Student: How does a small protein grip a site that combines an exposed strand edge, greasy patches and scattered charges? The target is a quinol monooxygenase from Tsukamurella, and the binder is an 87-residue minibinder.

Target: MTVLVSAVVKPTAEGRAAVREAIATALPLVRQEPGCISYDAAENESEFFFIEQWASPEALKAHSSSPAFTAMVQAIGELLQEPLQVRTGLAL

Starting binder: SASERRRAIIERRLREALRRAKEERLSQDEVTRALVEAIKELAEENPEFSRYTILALMISQLLPDDITAVVAVAGKDGEFYQFNLTV

A model of the two together, with the target as the first chain:
């Protein structure tokens, strides 16, 4: 069952550039992870957001402990206004 | 080691909060708030943990009869813990 995922990243003003770089580094790595159908990020005036598709709940669970995801969280975590929060759901 | 002990204490508090959230059938947003609050309460109770903060949360109730939480927590001195919890 395909899983759809969204997340919002709200960087501090001081951390925005570093967050952009960390996300850009993670994108090609995560796209190669097993079960990743698509993994996209965008930036607007105040924040970044992700739109993701995963082939199964198990693939998403494996991603959550992957080196690429873990490294990204470690790089950006103290540069955010609030904790990164991820929403998940089964595709309709 | 002291780091392993701190990790175990944090994990126990998160797992307790997650288990209660499951019993109360909290929404994804409510579970998120409960986990953030659990770490804040730990910090208030014990100065050793005053510098620990949640960096990321992913809550999943997509598997039958389970709530899964992935919680990334930072402390000072470069400490970083990731917990993969299922209750």
């Amino acid at each position: 069952m395909t899983v759809l995922v969204s997340a919002v990243v709200k960087p501090t003003a001081e951390g925005r550039a570093a967050v952009r770089e960390a996300i850009a580094t993670a994108l090609p790595l995560v796209r190669q992870e097993p079960g990743c159908i698509s993994y996209d990020a965008a930036e607007n005036e105040s924040e970044f957001f992700f739109i993701e598709q995963w082939a199964s709940p198990e693939a998403l669970k494996a991603h959550s402990s992957s080196p690429a995801f873990t490294a990204m969280v470690q790089a950006i975590g103290e540069l955010l206004q609030e904790p990164l929060q991820v929403r998940t759901g089964l595709a309709l | 080691s002291a780091s392993e002990r701190r990790r175990a204490i944090i994990e126990r508090r998160l797992r307790e909060a997650l288990r209660r959230a499951k019993e109360e059938r909290l929404s994804q947003d409510e579970v998120t708030r409960a986990l953030v609050e659990a770490i804040k309460e730990l910090a208030e109770e014990n100065p050793e943990f005053s510098r620990y903060t949640i960096l990321a949360l992913m809550i999943s109730q997509l598997l039958p009869d389970d709530i899964t939480a992935v919680v990334a927590v930072a402390g000072k001195d470069g400490e970083f813990y990731q917990f993969n919890l299922t209750v």

Tutor: It has to replace the water around polar groups with suitable partners while covering the nonpolar surface. At the start, binder Leu55 and Leu57 pair their backbone with target Leu84 and Val86, and a helix, a loop and neighboring strands add side-chain contacts. However plausible they seem, all the structures and binding effects here are predictions, not measurements. Each step is compared with the parent, the best design so far.

Student: Consider the binder mutations Gln28→Tyr + Phe80→Leu + Gln82→Ala. Do they raise, lower or preserve binding?

Tutor: They lower predicted binding, and no reliable pose emerges. In the parent, Gln28 only brushes the target, but Phe80 rests on target Thr70, Val73 and Gln74, and Gln82 hydrogen-bonds to target Thr70 and the Ser64 backbone. Leucine covers less surface and alanine cannot make those bonds, though no one mutation can be blamed.

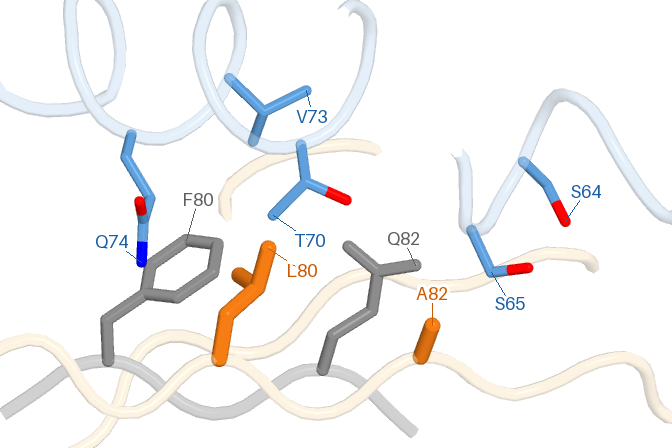
Phe80→Leu + Gln82→Ala near target Ser64, Thr70, Val73 and Gln74, with old side chains gray, new ones orange and target residues blue. These views use one predicted model apiece and draw its polar contacts as dashes; some don't hold up in repeat predictions, and the text doesn't count them.

Student: Should I prioritize Met58→Gln?

Tutor: No, predicted binding falls, and the placement becomes uncertain. The parent's Met58 lies against target Leu60, Ser64 and Val86. Glutamine is similar in length, but its amide probably suits this largely greasy patch poorly.

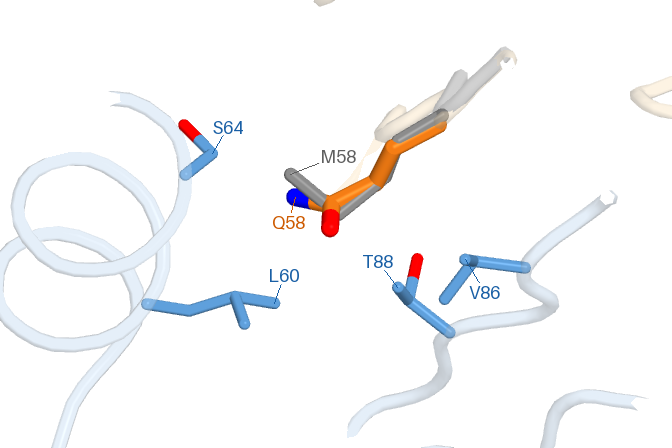
Met58→Gln beside target Leu60, Ser64, Val86 and Thr88.

Student: Does Leu55→Phe + Leu63→Met hurt binding?

Tutor: Yes, it is predicted to, again without a dependable pose. Binder Leu55 sits against target Gly77, and binder Leu63 against target Pro57. A ring at 55 might crowd the paired strands, but the loop mutation could also be responsible.

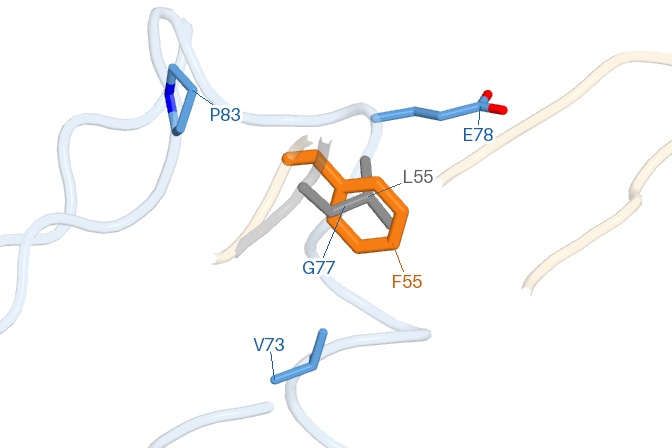
Leu55→Phe near target Val73, Gly77, Glu78 and Pro83.

Student: Were the binder to carry Leu55→Thr, how would it fare?

Tutor: Likely better than the parent, so it is carried forward. Threonine keeps the contact with target Gly77 and the backbone bond to target Leu84. A few packing contacts disappear elsewhere, while binder Asn84 gains hydrogen bonds to target Ser64 and Ser65. Perhaps a smaller, strand-friendly residue lets the binder settle differently.

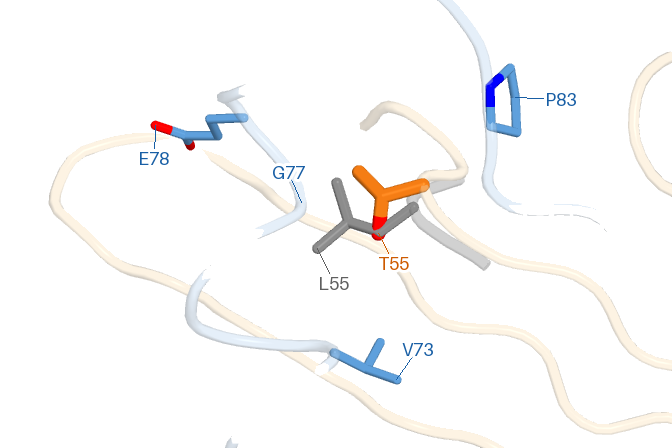
Leu55→Thr near target Val73, Gly77, Glu78 and Pro83.

Student: What is the expected affinity change for Asp29→Glu?

Tutor: A decrease. Binder Asp29 forms a salt bridge with target Arg87, whereas glutamate finds no lasting partner, and binder Asn84 loses some hydrogen bonds. The charge is the same, so side-chain reach seems to matter.

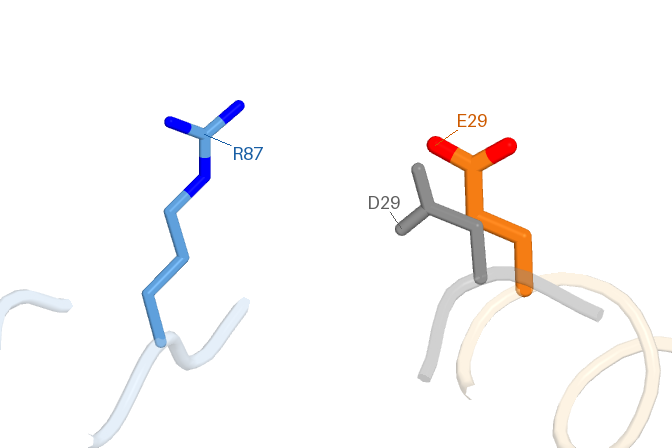
Asp29→Glu beside target Arg87.

Student: Consider Leu57→Ala + Ala74→Ser. What happens to binding?

Tutor: It drops sharply in the prediction. Binder position 57 loses its backbone bonds to target Leu84 and Val86, and position 74 no longer leans on target Glu78. Alanine has the same backbone groups, so leucine's side chain may help hold the strand in place, although the serine clouds that reading.

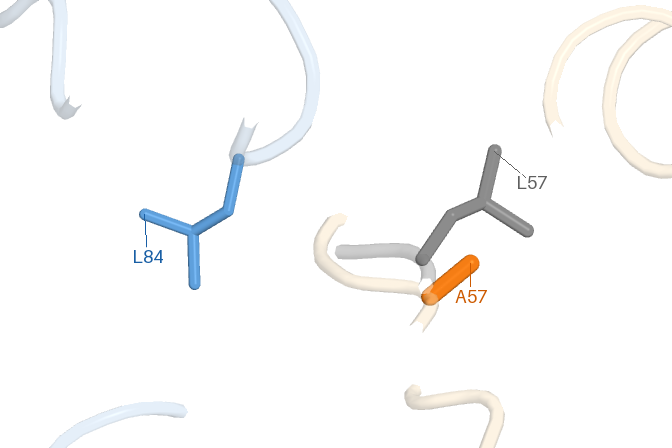
Leu57→Ala beside target Leu84.

Student: Should I prioritize Asp29→Ser + Leu57→Gln?

Tutor: No, predicted binding falls a long way. Neutral serine gives up the salt bridge to target Arg87, and binder Gln57 keeps the backbone bond to target Leu84 but not to Val86. Either loss could matter.

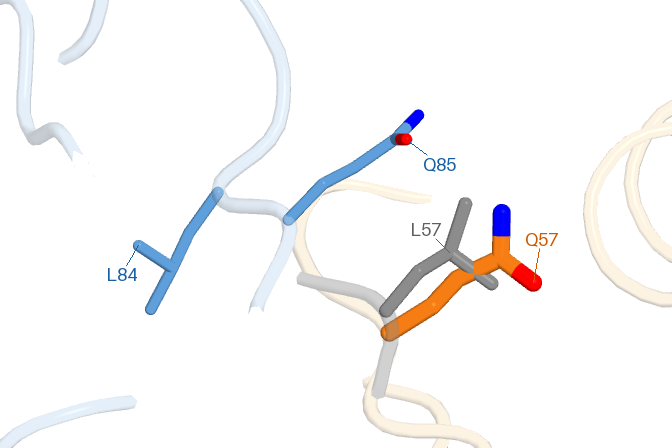
Leu57→Gln beside target Leu84 and Gln85.

Student: Does Thr55→Met hurt binding?

Tutor: Yes, badly, according to the prediction. Methionine keeps threonine's contacts and also reaches target Glu78, yet binder Asn84 loses its bonds to target Ser64 and Ser65. The longer side chain may shift the binder at the expense of those distant bonds.

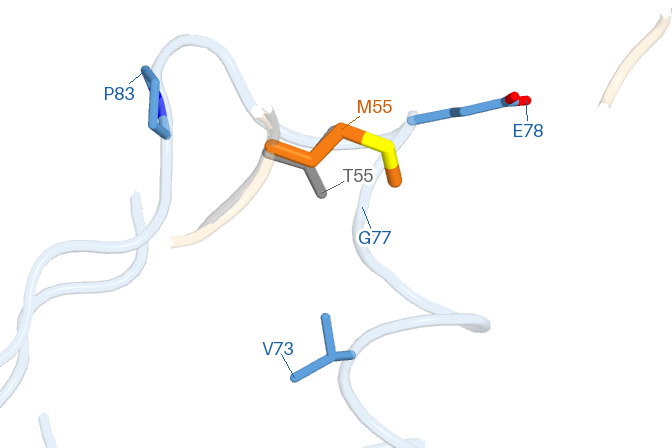
Thr55→Met near target Val73, Gly77, Glu78 and Pro83.

Student: How would a binder with Thr55→Trp + Met58→Trp + Ala74→His fare?

Tutor: Likely worse than the parent. All three touch more of the target: Trp55 adds Glu78, Trp58 adds Leu60 and Ser64, and His74 adds target Gln74. But the backbone bonds from binder positions 55 and 57 vanish, suggesting that the combined bulk pries the strands apart.

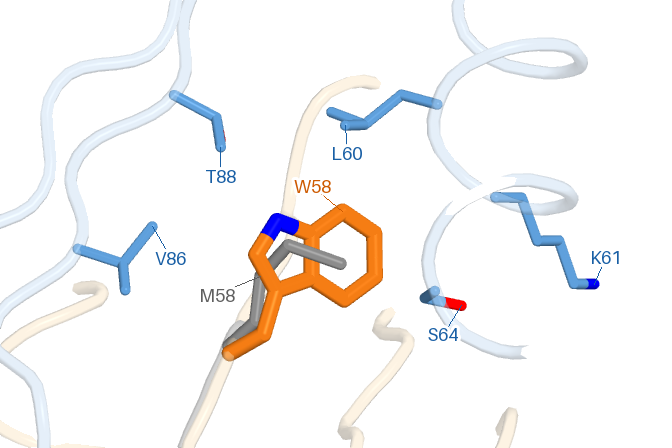
Met58→Trp among target Leu60, Lys61, Ser64, Val86 and Thr88.

Student: What affinity change is expected for Thr53→Arg + Ala74→Gln?

Tutor: An increase, and both are kept. Binder Gln74 retains alanine's contact with target Glu78 and adds a hydrogen bond to the backbone of the target's own Gln74. Arg53 grazes target Gly77 and Glu78, where threonine had no stable contact. The new bond and a positive charge near an acid could each contribute.

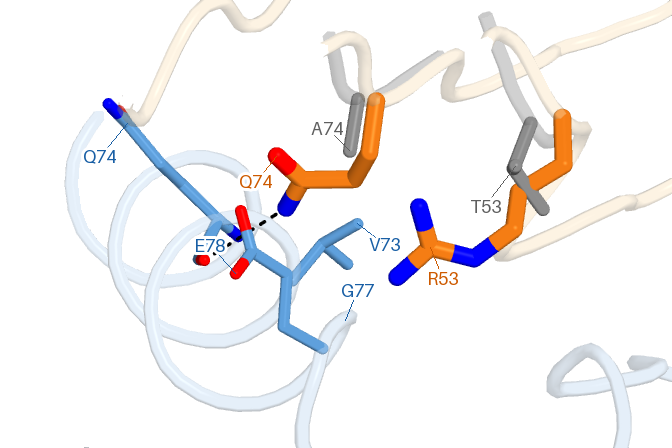
Thr53→Arg + Ala74→Gln near target Val73, Gln74, Gly77 and Glu78.

Student: Consider Thr32→Asn. Does it raise, lower or preserve binding?

Tutor: It roughly preserves predicted binding, so the parent stays. Threonine rests against target Gln85 and asparagine only skims it, so that packing appears to count for little.

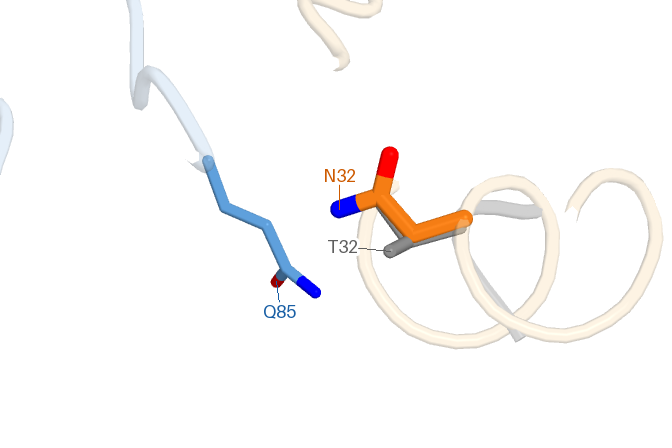
Thr32→Asn beside target Gln85.

Student: Should I prioritize Ile54→Val + Gly75→Ser?

Tutor: Yes, predicted binding rises, and this becomes the parent. Valine, like isoleucine, only grazes target Pro83, and serine adds a faint touch on target Glu78, which hardly explains the gain. The effect may be indirect: binder Arg53 now forms a salt bridge with target Glu78, Asp29 hydrogen-bonds to target Gln85, and Val70 meets target Phe69.

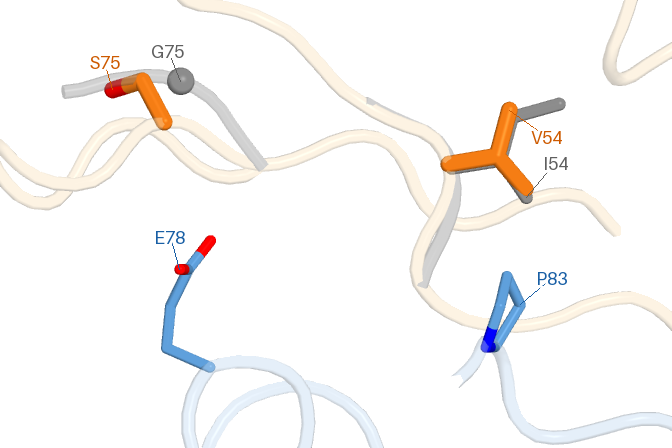
Ile54→Val + Gly75→Ser near target Glu78 and Pro83.

Student: Does Gln28→Thr + Asp29→Gly + Phe80→Tyr hurt binding?

Tutor: Yes, the prediction is weaker. In this parent, Gln28 hydrogen-bonds to target Thr88, and Asp29 engages target Gln85 and Arg87. Their shorter replacements lose all of that, and binder Ile59 loses its backbone bond to target Thr88. Tyr80 keeps phenylalanine's contacts, so the helix mutations are the likelier cause.

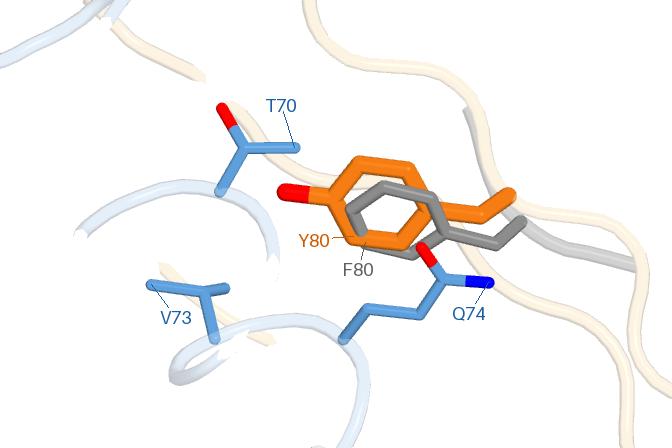
Phe80→Tyr against target Thr70, Val73 and Gln74.

Student: Were the binder to carry Val36→Ile + Ile59→Val, how would it fare?

Tutor: Likely on par with the parent, which stays. Ile36 newly brushes target Pro83 and Gln85, while Val59 loses the backbone bond to target Thr88. These effects may be small or may cancel.

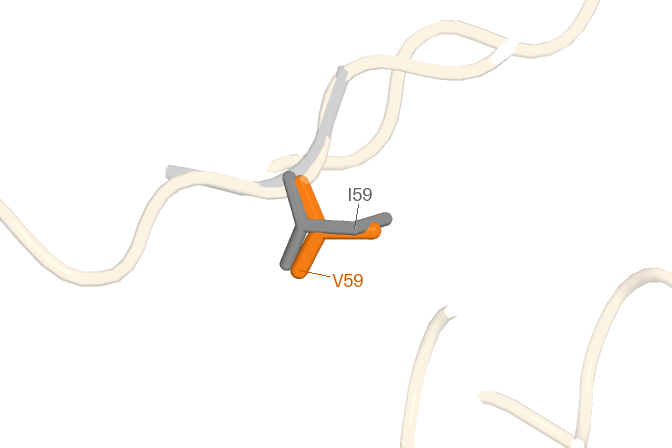
Ile59→Val, with no target residue close enough to be drawn.

Student: What is the expected affinity change for Thr55→Ile + Thr68→Asp?

Tutor: A large decrease. Asp68 turns a glancing contact with target Lys61 into a salt bridge, and Ile55 adds packing on target Val73. However, binder Gln28 and Ile59 each lose a bond to target Thr88. Isoleucine branches like threonine but is larger and nonpolar, so I suspect it, given how methionine fares there, though this pair cannot settle the question.

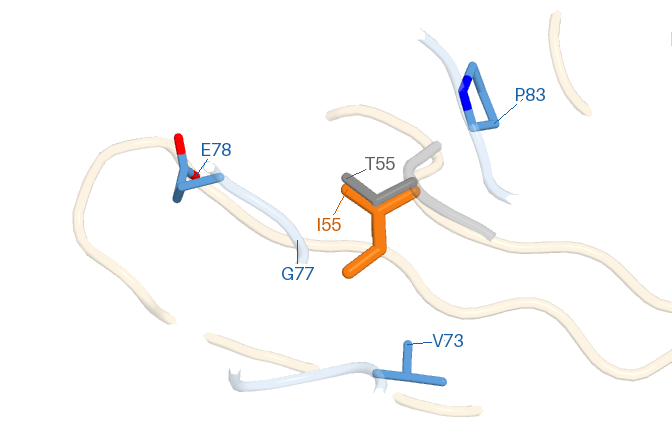
Thr55→Ile near target Val73, Gly77, Glu78 and Pro83.

Student: Consider Thr32→Asn + Val36→Ile + Thr68→Asp. What happens to binding?

Tutor: Predicted binding rises, and all three are kept. Asn32 now hydrogen-bonds to target Gln85 as well as packing on it, while binder Asp29 gives up its bond to that residue. Ile36 brushes target Pro83 and Gln85, and Asp68 forms a salt bridge with target Lys61. That bridge is an appealing explanation, since the other two mutations appear earlier in neutral steps, but Asp68 is never tested alone.

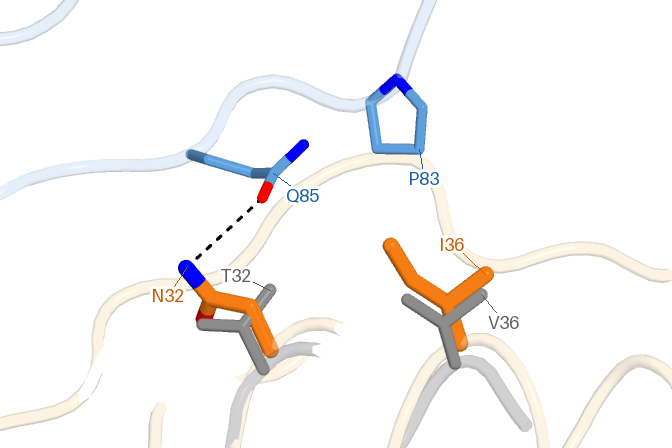
Thr32→Asn + Val36→Ile near target Pro83 and Gln85.

Student: Which design is best overall?

Tutor: This last one, which is predicted to bind far better than the start, with a confidently modelled interface. It carries Thr32→Asn + Val36→Ile + Thr53→Arg + Ile54→Val + Leu55→Thr + Thr68→Asp + Ala74→Gln + Gly75→Ser.

Final binder: SASERRRAIIERRLREALRRAKEERLSQDEVNRALIEAIKELAEENPEFSRYRVTALMISQLLPDDIDAVVAVQSKDGEFYQFNLTV

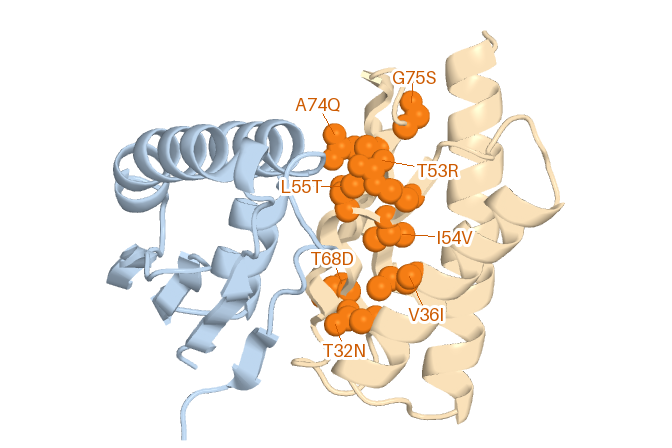
The whole final complex, with the target pale blue, the binder pale orange and side chains that differ from the start as orange spheres.

Student: So what does this target want from a binder?

Tutor: The predictions favor a strand that pairs with target Leu84, Val86 and Thr88 through binder positions 55, 57 and 59. Along it, they favor small, polar threonine at 55, leucine at 57, and methionine at 58 over target Leu60 and Val86. Binder Leu62 covers target Val3, Pro57 and Leu90, and Phe80 lies across target Thr70, Val73 and Gln74.

Around that core, the favored design has aspartates at 29 and 68 facing target Arg87 and Lys61. Its amide side chains supply hydrogen bonds: binder Gln28 to target Thr88, Asn32 to target Gln85, Gln74 to the target backbone, and Gln82 and Asn84 around target Ser64. Several of these are supported only in combination.

The predictions argue against larger hydrophobic residues at 55, glutamine at 58 and glutamate at 29, and less directly against replacing Leu57 or removing the charge at 29. Above all, they discourage extra bulk that gains surface contact while breaking backbone pairing or hydrogen bonds elsewhere.